Variants of a nanobody designed against a RelE/StbE family toxin

The starting design was a 124-residue nanobody (VHH) that rested its CDR2 and CDR3 loops on a largely helical face of its target, a type II toxin-antitoxin mRNA interferase toxin of the RelE/StbE family from Hyphomicrobiales. All structures and binding changes were predicted computationally, and none was confirmed by measurement.

Target sequence: MKALRLATQFKKDLRLMQSRGLRIAKLEAIVGKLRDGLPLSPIDDDHPLKGPWQSYRCCHVQGDWVLIYKITPDEVLLARTGAHADIFE

Starting design: EVQLVESGGGLVQPGGSLRLSCAASGFTFSRHSFGWFRQAPGQEREFVALISPDGAITDYSDSAKGRFTISRDNAKNTVYLQMNSLKPEDTGVYFCAAEKGSELFDAIEDYPYWGQGTQVTVSS

The two are predicted to dock like this:
């Protein structure tokens, strides 16, 4: 199981998402798979990002709620989470 | 009645290790996030670590990261804190705390349920 690192902005993002009703269980399921090196399901729509987010990936937690993350040999970094528009606009 | 009972504290030399346990009862354990906090003499209680309901999401204070590991066993209704490479600065009373739900906050005011604490002393 890989170590987990939460970016400062991710923690702020998550506080906002939880205040808006995001269920932690779906996020936990995704993060657990990432830490175990397991594939995400097709419905998570996991894909690489480009440009300023090169080397990061994006997946869908629920609807338009996304998780921006990065995998290194040693850890899983959770960089951002929230509505797609809030993160990319 | 919600009860959190810490154990495993004690006196240890610098560089040593301790494992704290927190036995929880009186609520549905697997639905709550938990945290460990500590309070040194004359200081404010400070965040040490937190863990989400199924254990997949954890976070640590800067002083704990790399040395401490939070874990939980939902079958035993118990939260743990493995503390390695202990320093005199880690001395204090360690408190287990439960979130009202599954939130992952690191602030004291977000935790309505607290144990009585267990003393950890790191001294030569």
């Amino acid at each position: 199981m890989k170590a987990l690192r939460l970016a400062t902005q991710f923690k702020k993002d998550l506080r906002l998402m939880q205040s808006r009703g995001l269920r932690i269980a779906k996020l936990e399921a995704i993060v657990g798979k990432l830490r175990d090196g397991l594939p995400l399901s097709p419905i998570d729509d996991d894909h690489p990002l480009k440009g300023p987010w090169q080397s990061y990936r994006c997946c869908h937690v629920q609807g338009d709620w996304v998780l921006i993350y990065k995998i290194t040999p040693d850890e899983v970094l959770l960089a951002r989470t929230g509505a797609h528009a809030d993160i990319f606009e | 009645e919600v009860q959190l009972v810490e154990s495993g504290g004690g006196l240890v030399q610098p560089g040593g290790s301790l494992r704290l346990s927190c036995a929880a009862s009186g609520f549905t354990f697997s639905r709550h996030s938990f945290g460990w906090f500590r309070q040194a003499p004359g200081q404010e209680r400070e965040f040490v670590a937190l863990i989400s309901p199924d254990g997949a999401i954890t976070d640590y204070s800067d002083s704990a990261k790399g040395r401490f590991t939070i874990s939980r066993d939902n079958a035993k209704n118990t939260v743990y804190l493995q503390m390695n490479s202990l320093k005199p600065e880690d001395t204090g009373v360690y408190f287990c705390a439960a979130e009202k739900g599954s939130e992952l906050f690191d602030a004291i005011e977000d935790y309505p349920y607290w144990g009585q604490g267990t003393q950890v002393t790191v001294s030569s």

Residues were numbered sequentially along each chain, not by an antibody scheme. In CDR2, Ser52, Pro53, Asp54 and Ala56 gathered around target Glu28, with Ser52 hydrogen-bonded to it and Asp54 bringing a like charge close. Binder Ile57 lay against target Leu4, Ile24, Leu27, Glu28 and Val31, and binder Asp59 formed a salt bridge with target Lys11. CDR3 met target Leu14, Arg15, Gln18 and Ile24. Each variant was made from, and compared with, the best design so far, termed the reference.

For p.Ser52Leu, the predicted consequence was worse binding. Leucine lacked the hydroxyl with which serine had bonded to target Glu28, but the variant could not be placed reliably on the target, leaving the cause uncertain.

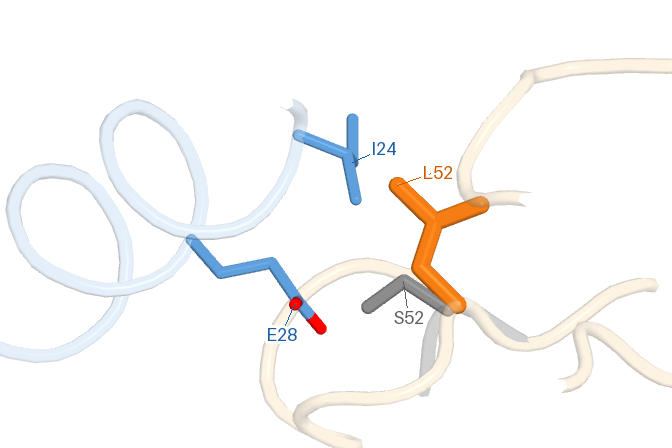
Binder p.Ser52Leu is overlaid on the reference pose, with the old side chain gray, the new one orange, and target Ile24 and Glu28 blue. Dashes in these pictures mark polar contacts in a single prediction; a bond that most other predictions lack is treated as absent in the text.

Compared with the reference, p.Ser52Lys + p.Ser102Trp produced looser predicted binding. The serines had bonded to target Glu28 and, through the backbone, Gln18, respectively. Lysine could in principle pair with glutamate, but no dependable pose emerged to show this or to implicate either mutation.

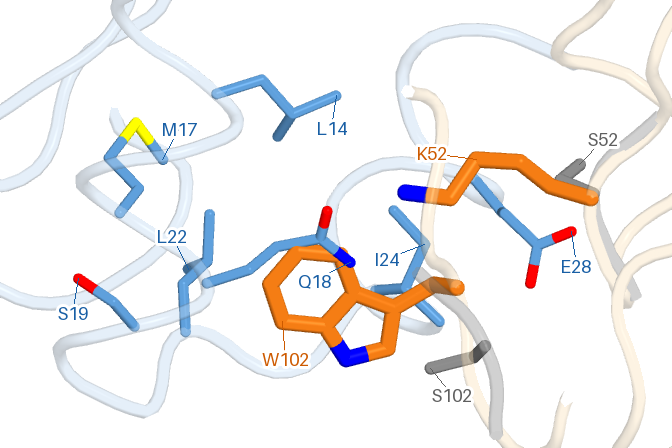
Binder p.Ser52Lys + p.Ser102Trp is overlaid on the reference pose near target Gln18, Ile24 and Glu28.

The binder with p.Ser52His + p.Phe105Gln was a weaker predicted hit than the reference. It replaced the serine bonded to target Glu28 and the ring resting on target Arg15. Its placement was uncertain, and the two effects could not be separated.

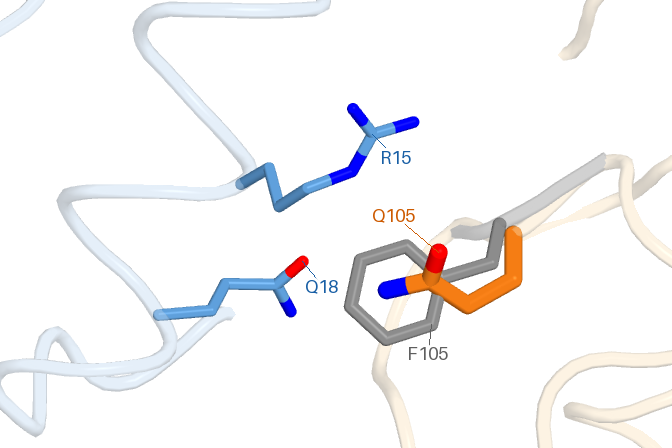
Binder p.Phe105Gln is overlaid on the reference pose near target Arg15 and Gln18.

With p.Leu104Phe, modelled binding worsened. Leucine had touched target Leu14 and Ile24 while its backbone bonded to Gln18. The aromatic replacement gave no trustworthy pose, so contacts could not explain the decline.

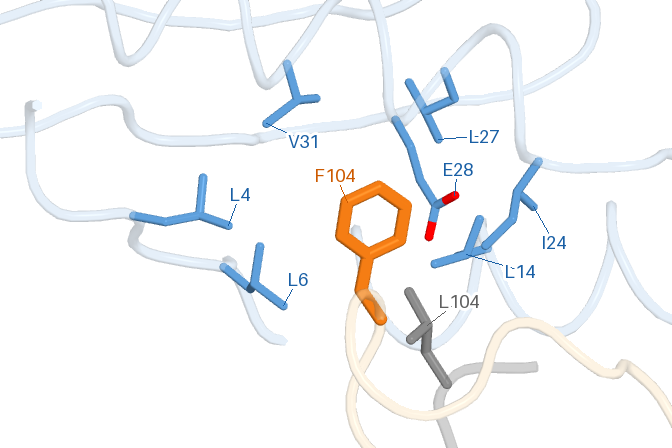
Binder p.Leu104Phe is shown with target residues including Leu6, Leu14 and Ile24.

Relative to the reference, p.Ala56Leu gave looser computed binding. Alanine had sat against target Glu28, its backbone bonded to target Arg35. A larger side chain may have crowded this spot, although the variant's position was unresolved.

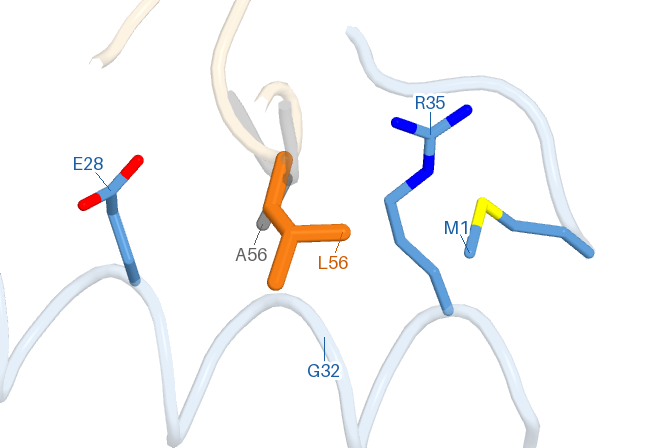
Binder p.Ala56Leu is shown with target Met1, Glu28, Gly32 and Arg35.

The binder with p.Asp54Gly was a far stronger predicted hit and became the reference. Glycine gave up aspartate's packing against target Glu28 but kept the backbone hydrogen bond, and the backbones of binder Gly55 and Ala56 now bonded to Glu28 too. Removing the repulsion between carboxylates probably let the loop cradle the glutamate with its amide groups.

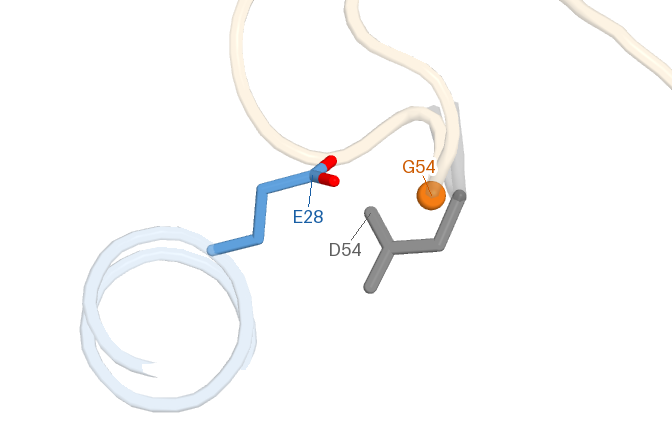
Binder p.Asp54Gly is shown with target Glu28.

For p.Ile57Asn + p.Phe105Gln, the predicted consequence was far worse binding. Isoleucine had covered target Leu4, Leu27, Glu28 and Val31, and phenylalanine had touched target Arg15. Polar asparagine plausibly suited the mostly hydrophobic patch poorly, but it was not tested alone, and no reliable pose was obtained.

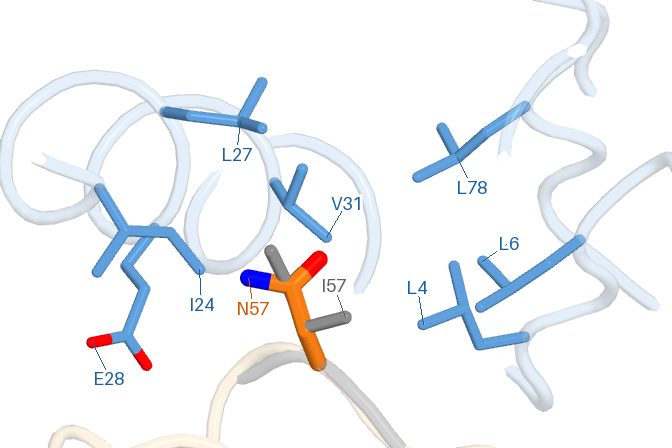
Binder p.Ile57Asn is overlaid on the reference pose near target Leu4, Leu27, Glu28 and Val31.

Against the reference, p.Ser52Leu + p.Ile57Pro produced far looser predicted binding. What became of the serine's contact with target Glu28 and the isoleucine's hydrophobic packing was unclear, as the complex was poorly defined. Proline, which restricts the backbone and lacks an amide hydrogen, may have distorted CDR2.

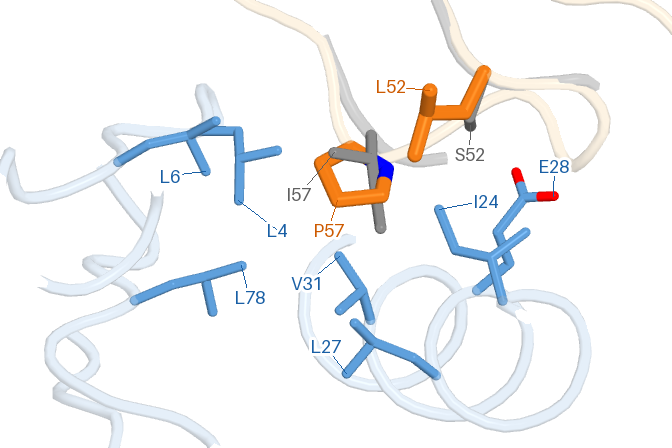
Binder p.Ser52Leu + p.Ile57Pro is overlaid on the reference pose near target Ile24, Leu27, Glu28 and Val31.

The binder with p.Ser52Leu + p.Leu104Phe was a stronger predicted hit, and both mutations were carried forward. Binder Leu52 lost serine's hydrogen bond but lay against target Ile24 as well as Glu28. Binder Phe104 left target Ile24, spread across Leu6, Lys11, Leu14 and Arg15, and made a backbone bond to Gln18. Broader nonpolar contact probably helped. Each mutation had fared worse alone in the starting design, so the benefit apparently depended on their pairing, on binder Gly54, or on both.

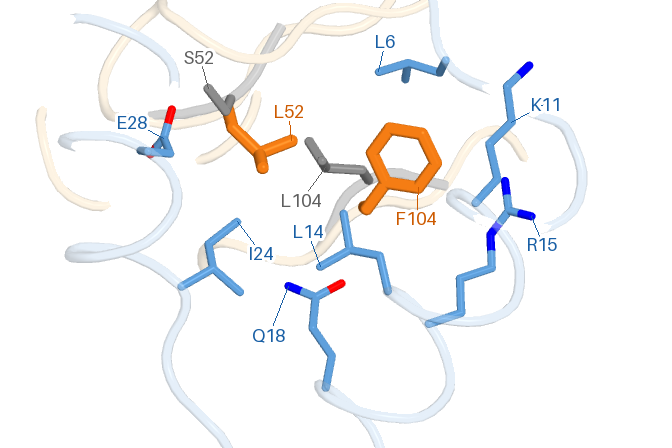
Binder p.Ser52Leu + p.Leu104Phe is shown with target Leu6, Lys11, Leu14, Arg15, Gln18, Ile24 and Glu28.

With p.Leu52Arg, modelled binding worsened greatly. Arginine still touched target Ile24 and Glu28 and added a salt bridge to the latter. However, binder Gly55 lost its backbone bond to Glu28, and binder Asp59 its packing against target Lys11. Arginine may have competed with the loop backbone for the glutamate, costing more than the ion pair returned.

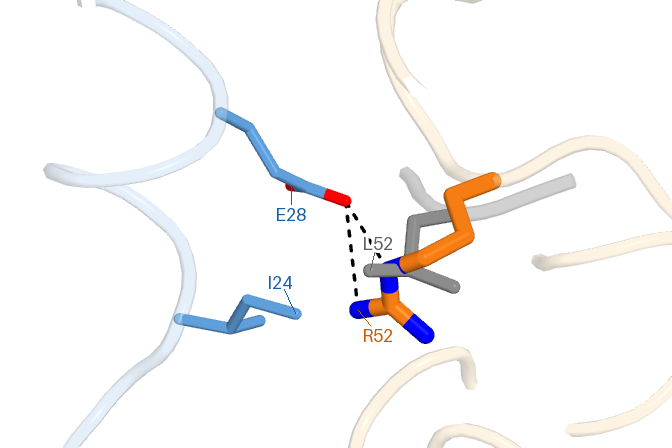
Binder p.Leu52Arg is shown with target Ile24 and Glu28.

Compared with the reference, p.Phe34Met + p.Phe105Ser produced tighter predicted binding, and this variant became the reference. Neither position 34, in CDR1, nor position 105 touched the target consistently just before or after the change. Binder Glu103 lost a hydrogen bond to target Gln18, and binder Asp106 a salt bridge with target Arg15, so the contacts did not explain the gain.

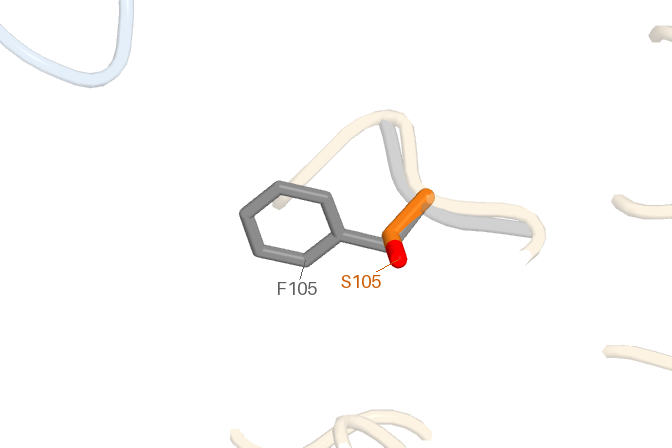
Binder p.Phe105Ser is shown with no target residue near enough to draw.

The binder with p.Ala56Val was a weaker predicted hit. Valine kept alanine's contacts with target Glu28 and Val31 and reached Gly32, but lost the backbone bond to Arg35. A backbone bond to Glu28 passed from binder Gly55 to Ile57, and binder Asp59 left target Leu6, suggesting that the branched side chain displaced the loop.

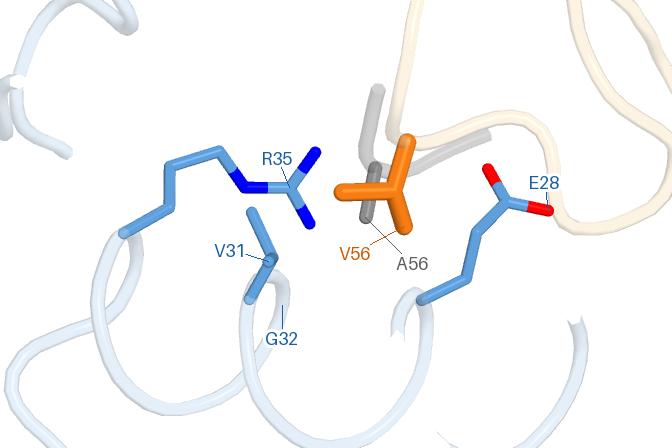
Binder p.Ala56Val is shown with target Glu28, Val31, Gly32 and Arg35.

With p.Gly55Gln + p.Thr58Asp, predicted binding held, and the reference was retained. Glutamine preserved glycine's backbone bond to target Glu28, and aspartate formed a salt bridge with target Arg35, which threonine had only grazed. Binder Ala56 lost its backbone bond to Glu28, perhaps offsetting that addition.

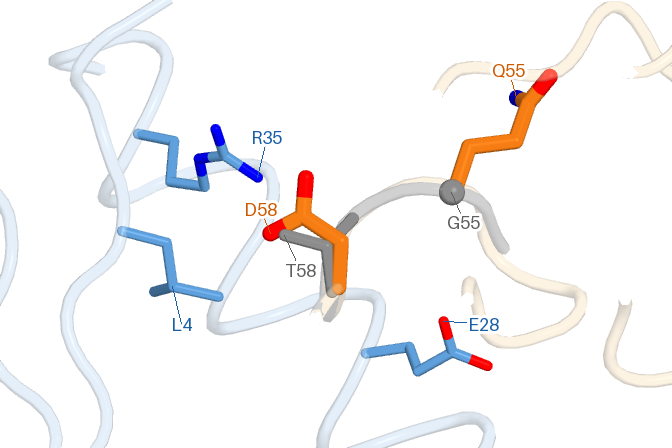
Binder p.Gly55Gln + p.Thr58Asp is shown with target Leu4, Glu28 and Arg35.

Relative to the reference, p.Gly54Ala gave about equivalent computed binding and was not kept. Alanine retained the backbone bond to target Glu28 and added packing against it. This suggested that the earlier gain at this position came from removing aspartate more than from glycine's flexibility.

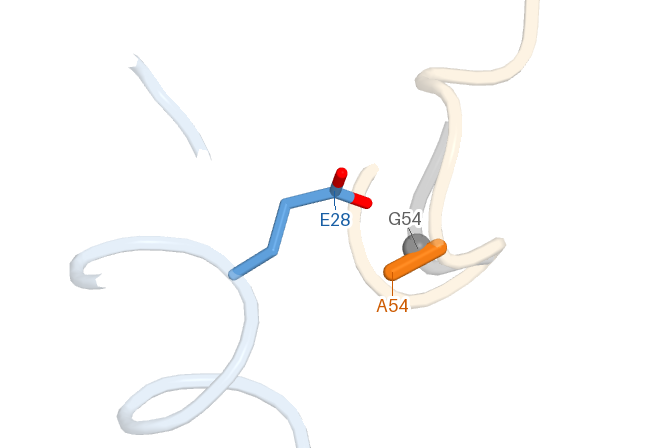
Binder p.Gly54Ala is shown with target Glu28.

The binder with p.Thr58Ser was a comparable predicted hit and was not carried forward. Threonine had brushed target Leu4, Leu6 and Arg35, and serine brushed only the leucines, so the missing methyl group seemed to matter little.

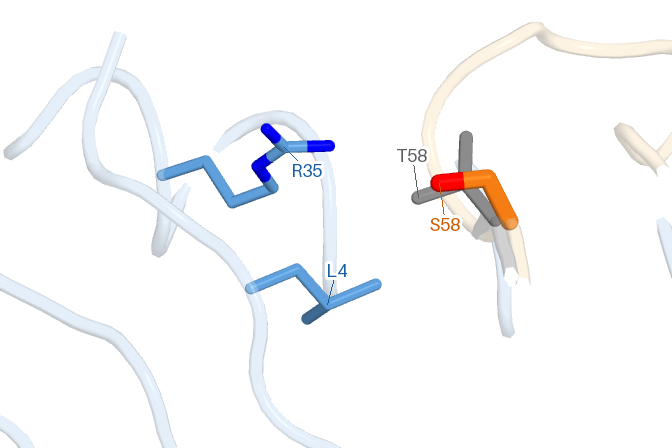
Binder p.Thr58Ser is shown with target Leu4 and Arg35.

With p.Glu103Met + p.Phe104Tyr, modelled binding held, leaving the reference unchanged. Methionine lay against target Gln18 as glutamate had, while tyrosine kept phenylalanine's contacts and added a hydrogen bond with target Arg15 involving the backbone. Packing of binder Leu52 on target Glu28, and of binder Asp59 on target Lys11, was lost. The site appeared to accept either ring.

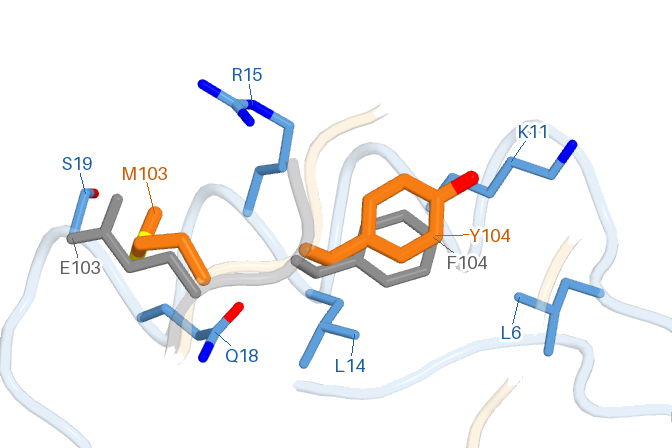
Binder p.Glu103Met + p.Phe104Tyr is shown with target Leu6, Lys11, Leu14, Arg15 and Gln18.

Against the reference, p.Ala56Ile produced looser predicted binding. Like valine, isoleucine reached target Gly32 but gave up the backbone bond to Arg35. The bond to target Glu28 again moved from binder Gly55 to Ile57, and binder Asp59 again left target Leu6, reinforcing the inference that room here was limited.

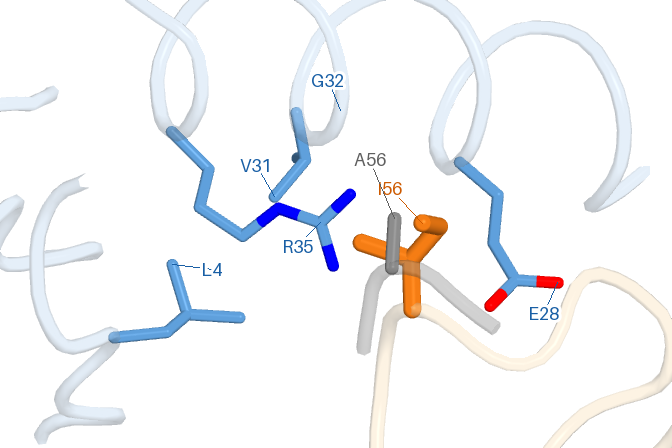
Binder p.Ala56Ile is shown with target Leu4, Glu28, Val31, Gly32 and Arg35.

The best design overall carried p.Phe34Met + p.Ser52Leu + p.Asp54Gly + p.Leu104Phe + p.Phe105Ser. It was predicted to bind far better than the starting design, and its interface was modelled with confidence.

Final design: EVQLVESGGGLVQPGGSLRLSCAASGFTFSRHSMGWFRQAPGQEREFVALILPGGAITDYSDSAKGRFTISRDNAKNTVYLQMNSLKPEDTGVYFCAAEKGSEFSDAIEDYPYWGQGTQVTVSS

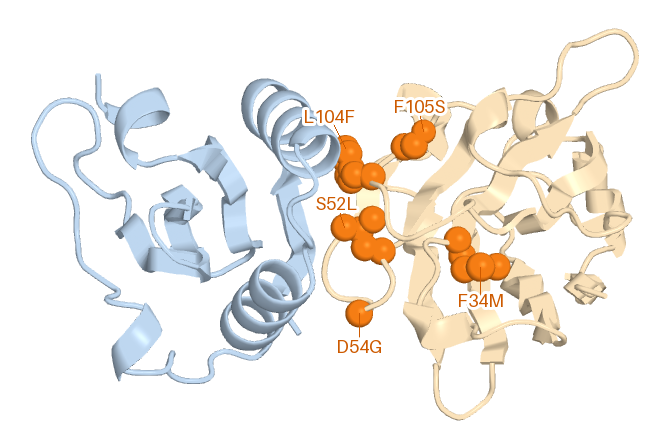
The whole final complex is shown with the target pale blue, the binder pale orange, and side chains differing from the start as orange spheres.

Taken together, the predictions favored a binder that surrounded target Glu28 with backbone hydrogen bonds from positions 54 to 56, using a small, uncharged glycine or alanine at 54 and alanine at 56. With that loop in place, they favored hydrophobic side chains nearby: isoleucine at 57 against target Leu27 and Val31, and leucine at 52 against target Ile24, paired with an aromatic ring at 104 across target Leu6, Lys11, Leu14 and Arg15. The salt bridge from binder Asp59 to target Lys11 and the CDR3 backbone bonds to target Gln18 completed the interface, while binder positions 55, 58, 103 and 105 accepted some substitutions. The predictions disfavored aspartate at 54, larger side chains at 56, variants with asparagine or proline at 57, and arginine at 52, even though it formed a salt bridge.